Fitting an antibody to bovine oocyte-expressed protein homolog

This site on the oocyte-expressed protein homolog of Bos taurus poses a problem of mixed chemistry. Its helices set methionine, leucine and valine among polar and charged side chains, so a binder must cover greasy surface while compensating polar groups for the water they lose.

Target sequence: MVDNAGDYEARGDRLLGFPLPSPRVRIRPWWFPAQELRNPLVFFLEAWLADLIFGPDRALVPEMEWMSQALLMVDAVDAGNLVEVTVFARPAVQRQVKSVLLSQASVHREQRARAEKMEQLEEFLKAQAPGPQVPQHPVA

Starting antibody Fv: VH: QVQLQESGPGLVKPSQTLSLTCSFSGFSLTSEKDNIGWIRQPSGKGLEWLAHIYSSEFKFYNPSLKSRLTISKDTSKNQVSLKITSVTAADTAVYFCAHDNNEIIGSDYWGQGTLVTVSS VL: DIQMTQSTSSLSASVGDRVTITCRASQSINGYLNWYQQKPGKAVKLLIYYASNLQSGVPSRFSGSGSGTDYTLTISSLQQEDFATYFCQQRYIFKSTFGQGTKLEIK

Co-folded model of the target and the binder:
């Protein structure tokens, strides 16, 4: 790290000139260790999860970074179908942050799947006249 | 099977440091999915979260108590310790440690708790 | 700081009753809300995680619902063993805050 203030002021989320995803509008801490910028952990989530996990306009990302002592980038990719999550931190911290975010994603996916299944059933029943119950036969 | 057991001094004098140990089995604090939290409950009152420690060495403290709290782990012994400095009668409580499950984002197994009384 | 309020501190009910316990957050917590049961002399038990998911081994008479700031725990047909104190907990963004608790007593 040659000059913490120089890169800090250029784009806020540019780190050591690596080709990064499109920067977001905020200022990163200038004191973030340069060594932890190398070899970030990258993974992907469905784009609809972004607002649930990171808040609207990524509003929760600064607090997540502060609590975890990591830098996070969340960028739309694949024509907006996915978000690319990039974690800059020590390797053990990278794995911990990824684990937490994947756990949050899993809980959201499960809740959404349950809600959609119930909604589809309700629409199906509402759209049809009440019919006879289909008998359930015990295994003969 | 996940099990947790708190141990502590029972009685501590005011201004001293309270030291608690959580011994656990059924998991290792080496997985990103497992962490340990400390919670206390004064008699007849609600639960108050004190701290979490993660396998990655991240530590989170209740902000109102942060200056007095230290959490640490000994992974080789499956133990987590909590220290509270400069205790007063307000620190008299039952102290619990709990397995905090990152997959469900909740404390799914708790110890039985240990009573600590701060008294002259 | 997110504060959790259980407006009812004590609730009396009879076996077989349907019981609802409420919890309100000072800001939206996006479903990061758990319910716990505490009985004297026993370890605290997780009942519901993430607002509505039933923890393994918890009877199906327990259910959770809610979103945003308002959450409920429902016991559909109260059993003798359900008389206990119930706590909500928010888990939004690594921090944890508990509600004050609602004690469910025999009427």
């Amino acid at each position: 790290m040659v000059d913490n203030a120089g890169d800090y002021e250029a784009r806020g989320d540019r780190l050591l000139g690596f080709p990064l995803p499109s920067p977001r509008v905020r200022i990163r801490p200038w004191w973030f260790p340069a060594q932890e910028l190398r070899n970030p952990l990258v993974f992907f989530l469905e784009a609809w999860l972004a607002d649930l996990i990171f808040g609207p306009d990524r509003a929760l990302v600064p607090e997540m970074e502060w609590m975890s002592q990591a830098l996070l980038m969340v960028d739309a990719v694949d024509a907006g179908n996915l978000v690319e999550v990039t974690v800059f931190a020590r390797p053990a911290v990278q794995r911990q942050v990824k684990s937490v975010l994947l756990s949050q994603a899993s809980v959201h996916r499960e809740q959404r799947a349950r809600a959609e299944k119930m909604e589809q059933l309700e629409e199906f029943l509402k759209a049809q006249a009440p019919g006879p119950q289909v008998p359930q036969h015990p295994v003969a | 099977q996940v099990q947790l057991q708190e141990s502590g001094p029972g009685l501590v004098k005011p201004s001293q440091t309270l030291s608690l140990t959580c011994s656990f089995s059924g998991f290792s604090l080496t997985s990103e999915k497992d962490n340990i939290g400390w919670i206390r409950q004064p008699s007849g009152k609600g639960l108050e979260w004190l701290a979490h420690i993660y396998s990655s060495e991240f530590k989170f403290y209740n902000p109102s108590l942060k200056s007095r709290l230290t959490i640490s782990k000994d992974t080789s012994k499956n133990q987590v310790s909590l220290k509270i400095t400069s205790v007063t009668a307000a620190d008299t409580a039952v102290y619990f440690c709990a397995h905090d499950n990152n997959e469900i984002i909740g404390s799914d197994y708790w110890g039985q708790g240990t009573l600590v009384t701060v008294s002259s | 700081d997110i504060q959790m309020t259980q407006s009812t501190s004590s609730l009396s009910a009879s076996v077989g009753d349907r019981v609802t316990i409420t919890c309100r957050a000072s800001q939206s917590i996006n479903g990061y809300l758990n319910w716990y049961q505490q009985k004297p002399g026993k370890a605290v038990k997780l009942l519901i995680y993430y607002a509505s998911n039933l923890q393994s081994g918890v009877p199906s008479r327990f259910s959770g619902s809610g979103s945003g700031t308002d959450y409920t725990l429902t016991i559909s047909s109260l059993q003798q063993e359900d008389f206990a104190t119930y706590f909500c907990q928010q888990r939004y963004i690594f921090k944890s805050t508990f509600g004050q608790g609602t004690k469910l007593e025999i009427k």

All structures and outcomes here are computed predictions, not measurements. Numbering is sequential along each chain. Binder residues are marked VH or VL, and unmarked residues are the target's. Each candidate is built on and compared with the template, the best design so far.

Would VH N102E/E103Y hurt how this binder sticks to the target? No, no real effect is predicted. VH Glu102 keeps asparagine's contacts with Val100 and Ser103 and adds hydrogen bonds to Ser99 and the Val100 backbone, perhaps only repaying the cost of desolvating a charge. VH Tyr103, like the glutamate, merely grazes the target. The template stays.

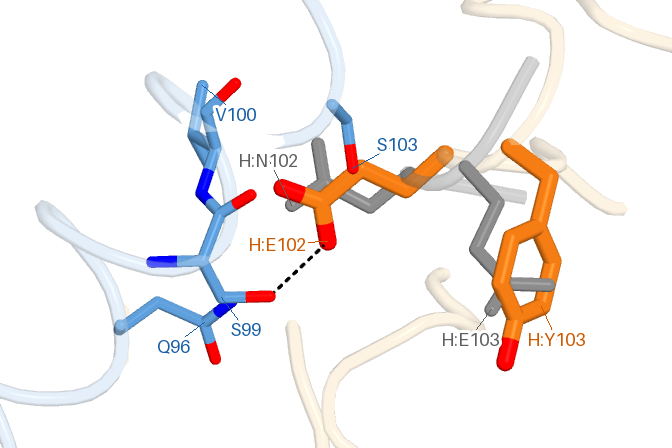
VH N102E/E103Y beside Ser99, Val100 and Ser103, with old side chains gray, new ones orange and target residues blue. Only one of the repeated predictions is pictured each time, with dashes for its possible hydrogen bonds; the text follows the consensus of the predictions, so the two can differ.

What happens to affinity when VH E32Y and VL N53V are introduced? Predicted affinity falls. In the template, VH Glu32 forms a salt bridge with Arg95 and VL Asn53 hydrogen-bonds to Arg114. Neither new side chain offers the same chemistry, but this candidate cannot be placed reliably, so its contacts are unknown.

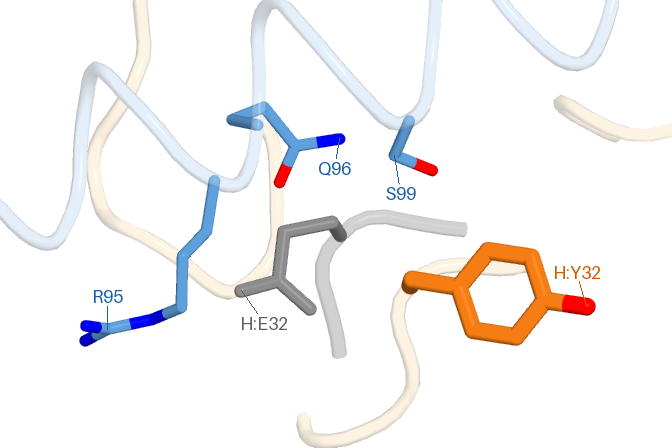
VH E32Y near Arg95, Gln96 and Ser99.

Say we put VH F60L and VL K95L into the binder: gain, loss or no real change? No real change is expected. Both leucines preserve packing against Met67. VL Leu95 gives up lysine's salt bridge to Glu63 but lies against that residue and Leu60, which may compensate. Neither substitution is kept.

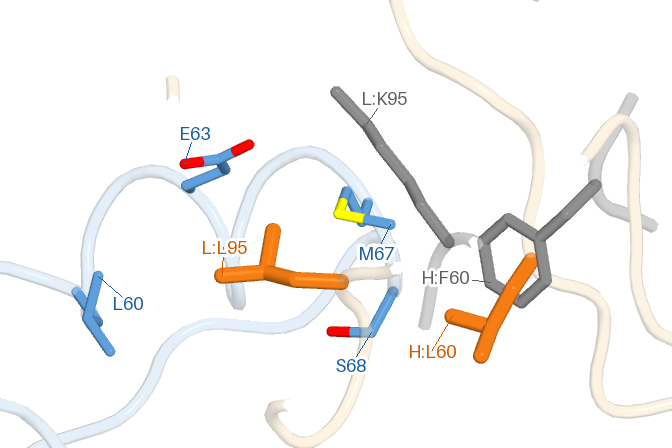
VL K95L and VH F60L with Leu60, Glu63, Met67 and Ser68.

What do VH N102S and VL K95R do to binding? Nothing notable, by prediction. VH Ser102 retains the backbone hydrogen bond to Ser103 but loses contact with Val100, while VL Arg95 conserves the positive charge that pairs with Glu63. The template is unchanged.

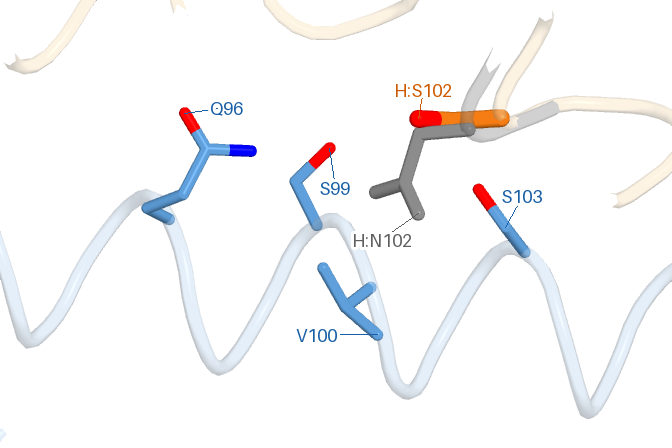
VH N102S beside Val100 and Ser103.

Relative to the template, would VH E32D with VL Y92N be expected to raise or lower binding? Lower it, probably, though this is uncertain. The shorter VH Asp32 trades the Arg95 salt bridge for a hydrogen bond to Ser99, and VL Asn92 loses the tyrosine's packing against Leu60. Either could contribute.

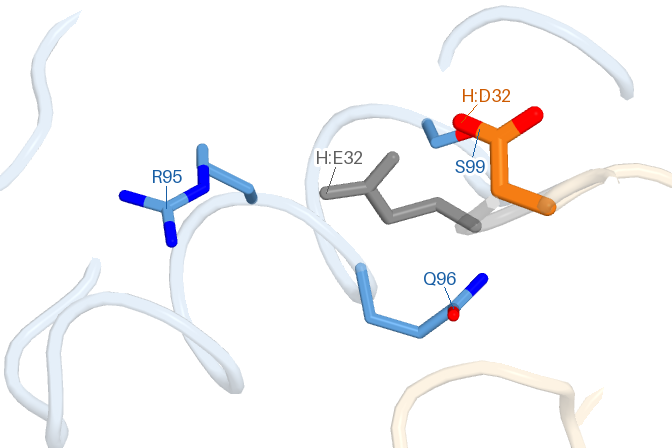
VH E32D near Arg95, Gln96 and Ser99.

Would VH F58L/N102L with VL N53T/K95R hurt binding? No, it is predicted to help. Where asparagine rested against Val100, VH Leu102 spans Ser99, Val100 and Ser103, keeping the backbone hydrogen bond. VH Leu58 holds Ser68 and exchanges Val93 for Gln96, while the VL substitutions preserve the links to Arg114 and Glu63. Fuller nonpolar coverage of the helix is a plausible cause, though no substitution is isolated. This candidate becomes the template.

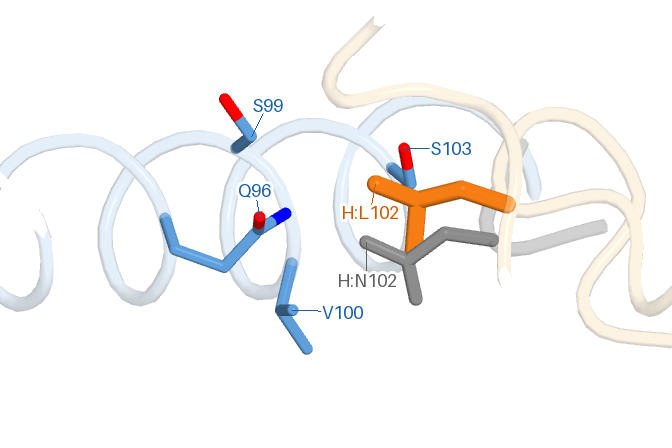
VH N102L beside Ser99, Val100 and Ser103.

What happens to affinity with VH E32F/I104F? It is predicted to fall. VH Phe32 lies against Arg95 and Gln96 but cannot reproduce glutamate's salt bridge or its hydrogen bond to Ser99. VH position 104 has no lasting contact either way, but VH Leu102 loses its hold on Ser99 and Ser103, so the cost may be partly indirect.

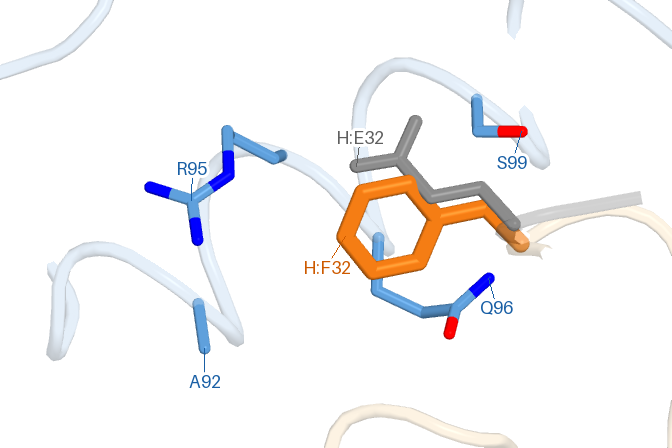
VH E32F near Arg95, Gln96 and Ser99.

Say the binder carries VH L102G/I105P: gain, loss or no real change? A large predicted loss. Glycine keeps the backbone bond to Ser103 but has no side chain to cover Val100 and its neighbours. Proline retains Val107 while giving up isoleucine's contacts with Ser103 and Gln104. Both may also alter the loop's shape.

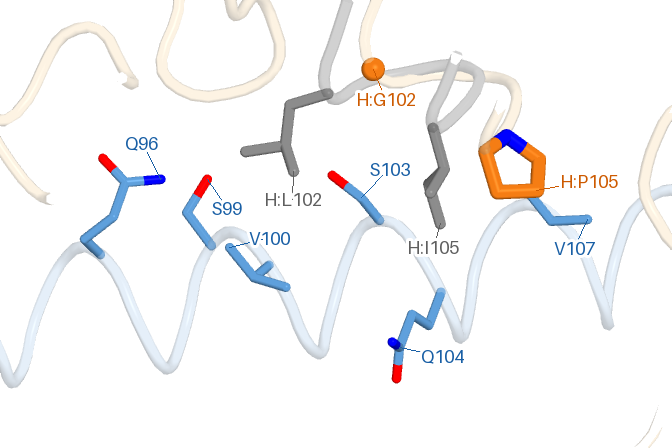
VH L102G/I105P along Val100, Ser103, Gln104 and Val107.

What does VH S55A/E103W do to binding? It greatly weakens predicted binding. VH position 55 only brushes Gln96 before and after, and tryptophan settles against Ser103, which glutamate hardly reached. These local contacts do not explain the drop, although elsewhere the binder loses contacts with Ala92, Ser68 and Leu52.

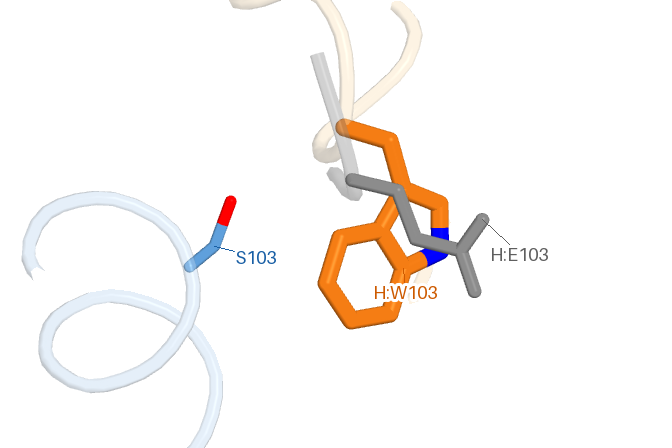
VH E103W beside Ser103.

Would VH E32S/S56Y/F60Y with VL F94H be expected to raise or lower binding? Lower it, by a wide margin. In the template, VH Glu32 pairs with Arg95, VH Ser56 bonds to Gln96, VH Phe60 covers Met67 and Ser68, and VL Phe94 nestles among Met64, Met67, Val100 and Leu101. Polar histidine may suit that greasy patch poorly, but no dependable structure emerges to separate the causes.

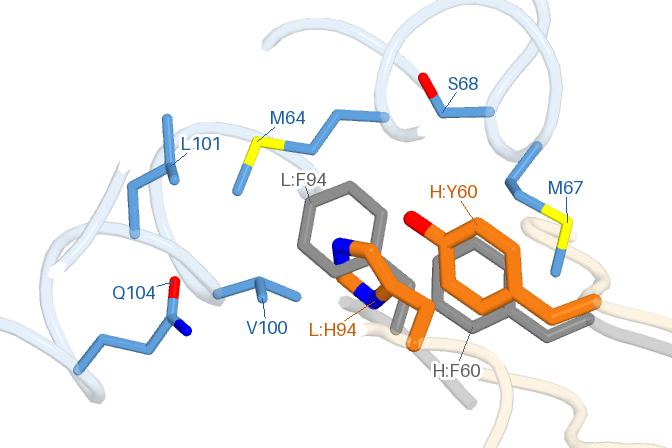
VL F94H and VH F60Y with Met64, Met67, Ser68 and Val100.

Would VH L58Y with VL Y50W hurt binding? Yes, it is predicted to. VH Tyr58 keeps leucine's contacts, adding Val93 and a hydrogen bond to the Ser68 backbone. VL Trp50 shifts toward Glu110 and loses the tyrosine's packing and hydrogen bond with His108, which may outweigh those additions.

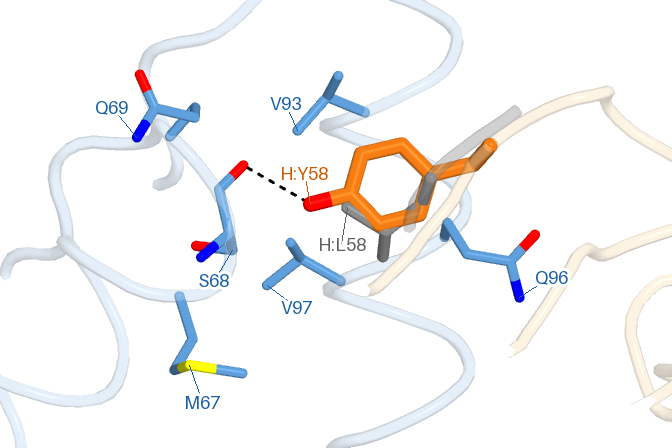
VH L58Y among Ser68, Val93 and Gln96.

What happens to affinity when VH F60L and VL I93Y are introduced? Predicted affinity rises. VL Tyr93 extends isoleucine's coverage of Leu60 and Glu63 to Met64. The smaller VH Leu60 lets go of Ser68 but stays on Met67, where VH Trp49 and VH Pro63 join it. Better burial of the methionines may explain the gain, and both substitutions enter the template.

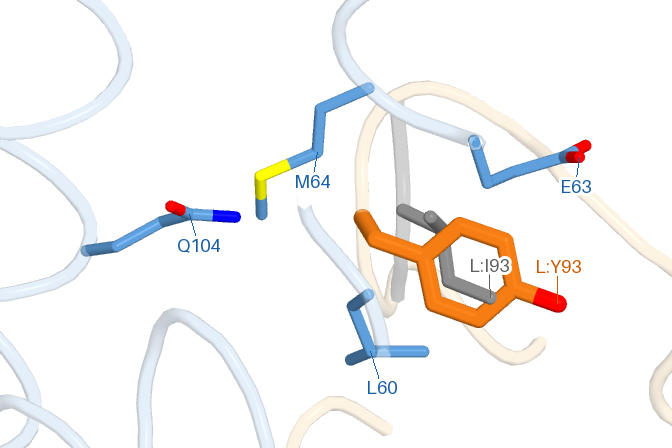
VL I93Y beside Leu60, Glu63 and Met64.

Say we add VH E32D and VL Y93L: gain, loss or no real change? No real change is predicted. VL Leu93 still covers Leu60 and Met64, suggesting that a ring is optional. VH Asp32 loses Arg95 but keeps the bonds to Gln96 and Ser99. Its tolerance here hints that VL Y92N caused the earlier probable loss. The template stays.

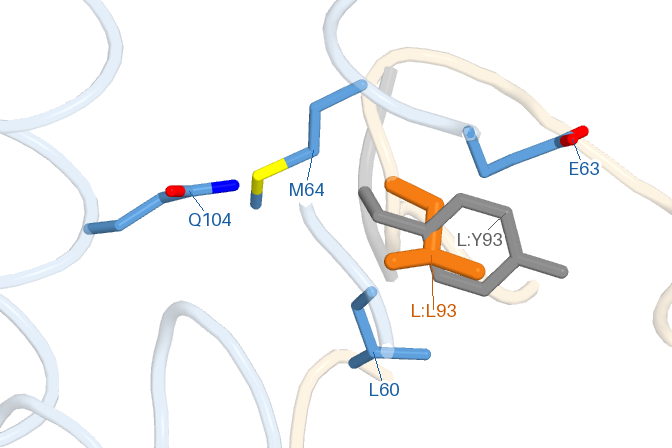
VL Y93L beside Leu60, Glu63 and Met64.

What does VH S56G/E57D do to binding? It strengthens predicted binding. VH Asp57 forms a salt bridge with Arg90, which the longer glutamate only skimmed. VH Gly56 sheds serine's packing against Ala92 and Gln96 but makes a backbone hydrogen bond with Gln96, and its flexibility may help position the aspartate. Both are carried forward.

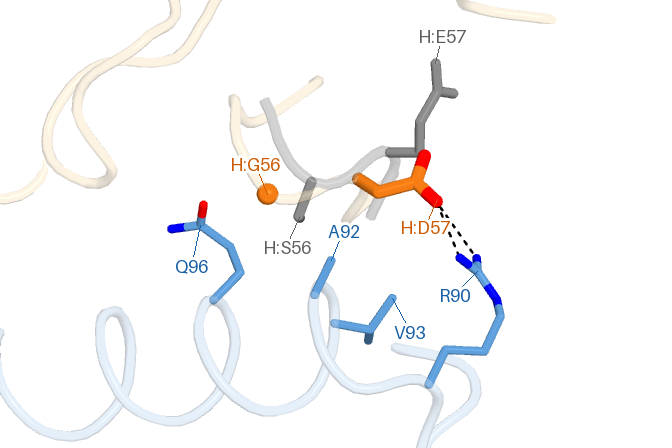
VH S56G/E57D near Arg90, Ala92 and Gln96.

Relative to the template, would VH L58N with VL F94L be expected to raise or lower binding? Lower it sharply. The binder docks differently: VH Asn58 leaves Gln96 and Val97 for hydrogen bonds around Gln69, and VL Leu94 keeps Met67 but loses Met64 and Val100. The new polar contacts apparently cannot replace the lost hydrophobic fit.

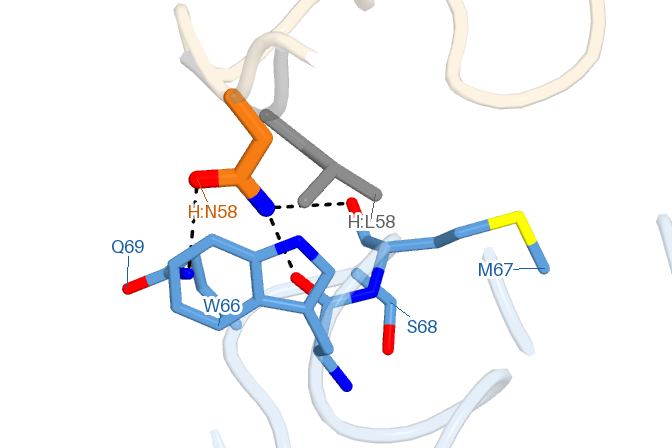
VH L58N near Trp66, Met67 and Gln69, with the old binder laid onto the new pose.

Would VH E32Q/E103V hurt binding? No, it is expected to hold steady. Glutamine reproduces glutamate's hydrogen bonds to Gln96 and Ser99, and this template has no Arg95 salt bridge to lose. VH position 103 remains at the fringe. Neither substitution is retained.

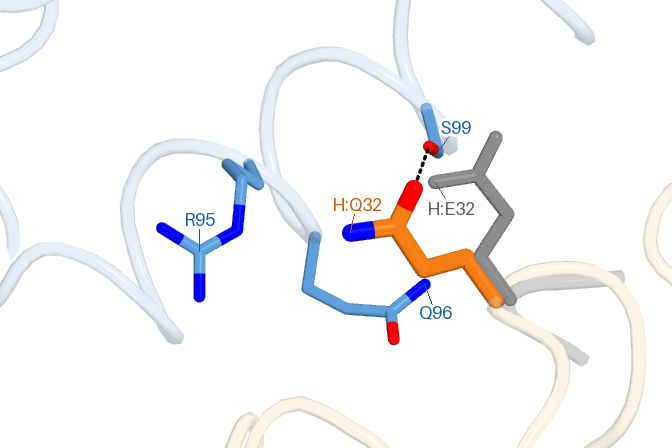
VH E32Q near Arg95, Gln96 and Ser99.

The best design overall carries VH S56G/E57D/F58L/F60L/N102L and VL N53T/I93Y/K95R. Its interface is modelled with confidence, and it is predicted to bind far better than the start.

Final sequence: VH: QVQLQESGPGLVKPSQTLSLTCSFSGFSLTSEKDNIGWIRQPSGKGLEWLAHIYSGDLKLYNPSLKSRLTISKDTSKNQVSLKITSVTAADTAVYFCAHDNLEIIGSDYWGQGTLVTVSS VL: DIQMTQSTSSLSASVGDRVTITCRASQSINGYLNWYQQKPGKAVKLLIYYASTLQSGVPSRFSGSGSGTDYTLTISSLQQEDFATYFCQQRYYFRSTFGQGTKLEIK

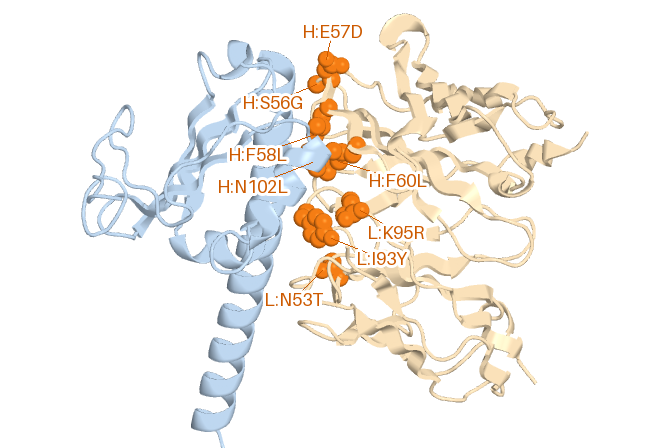
The whole final complex, with the target pale blue, the binder pale orange and side chains that differ from the start as orange spheres.

The predictions favor a nonpolar centre, although grouped substitutions leave individual contributions uncertain. VL Phe94, tyrosine or leucine at VL 93, and leucine or phenylalanine at VH 60 cover the Met64 and Met67 patch, with VL Tyr92 on Leu60. VH Leu58, VH Leu102 and VH Ile105 follow the helix from Gln96 to Val107. Around this centre they favor matched polar partners: VH Asp57 beside VH Gly56 for Arg90, VL Tyr50 for His108, and glutamate, glutamine or probably aspartate at VH 32 for Ser99. VL Arg95 pairs with Glu63, though its charge appears dispensable.

They disfavor candidates that put aromatic rings at VH 32 or tryptophan at VL 50, combine VH S55A/E103W, strip the packing from VH 102 and 105, or place smaller polar residues at VH 58 or VL 94.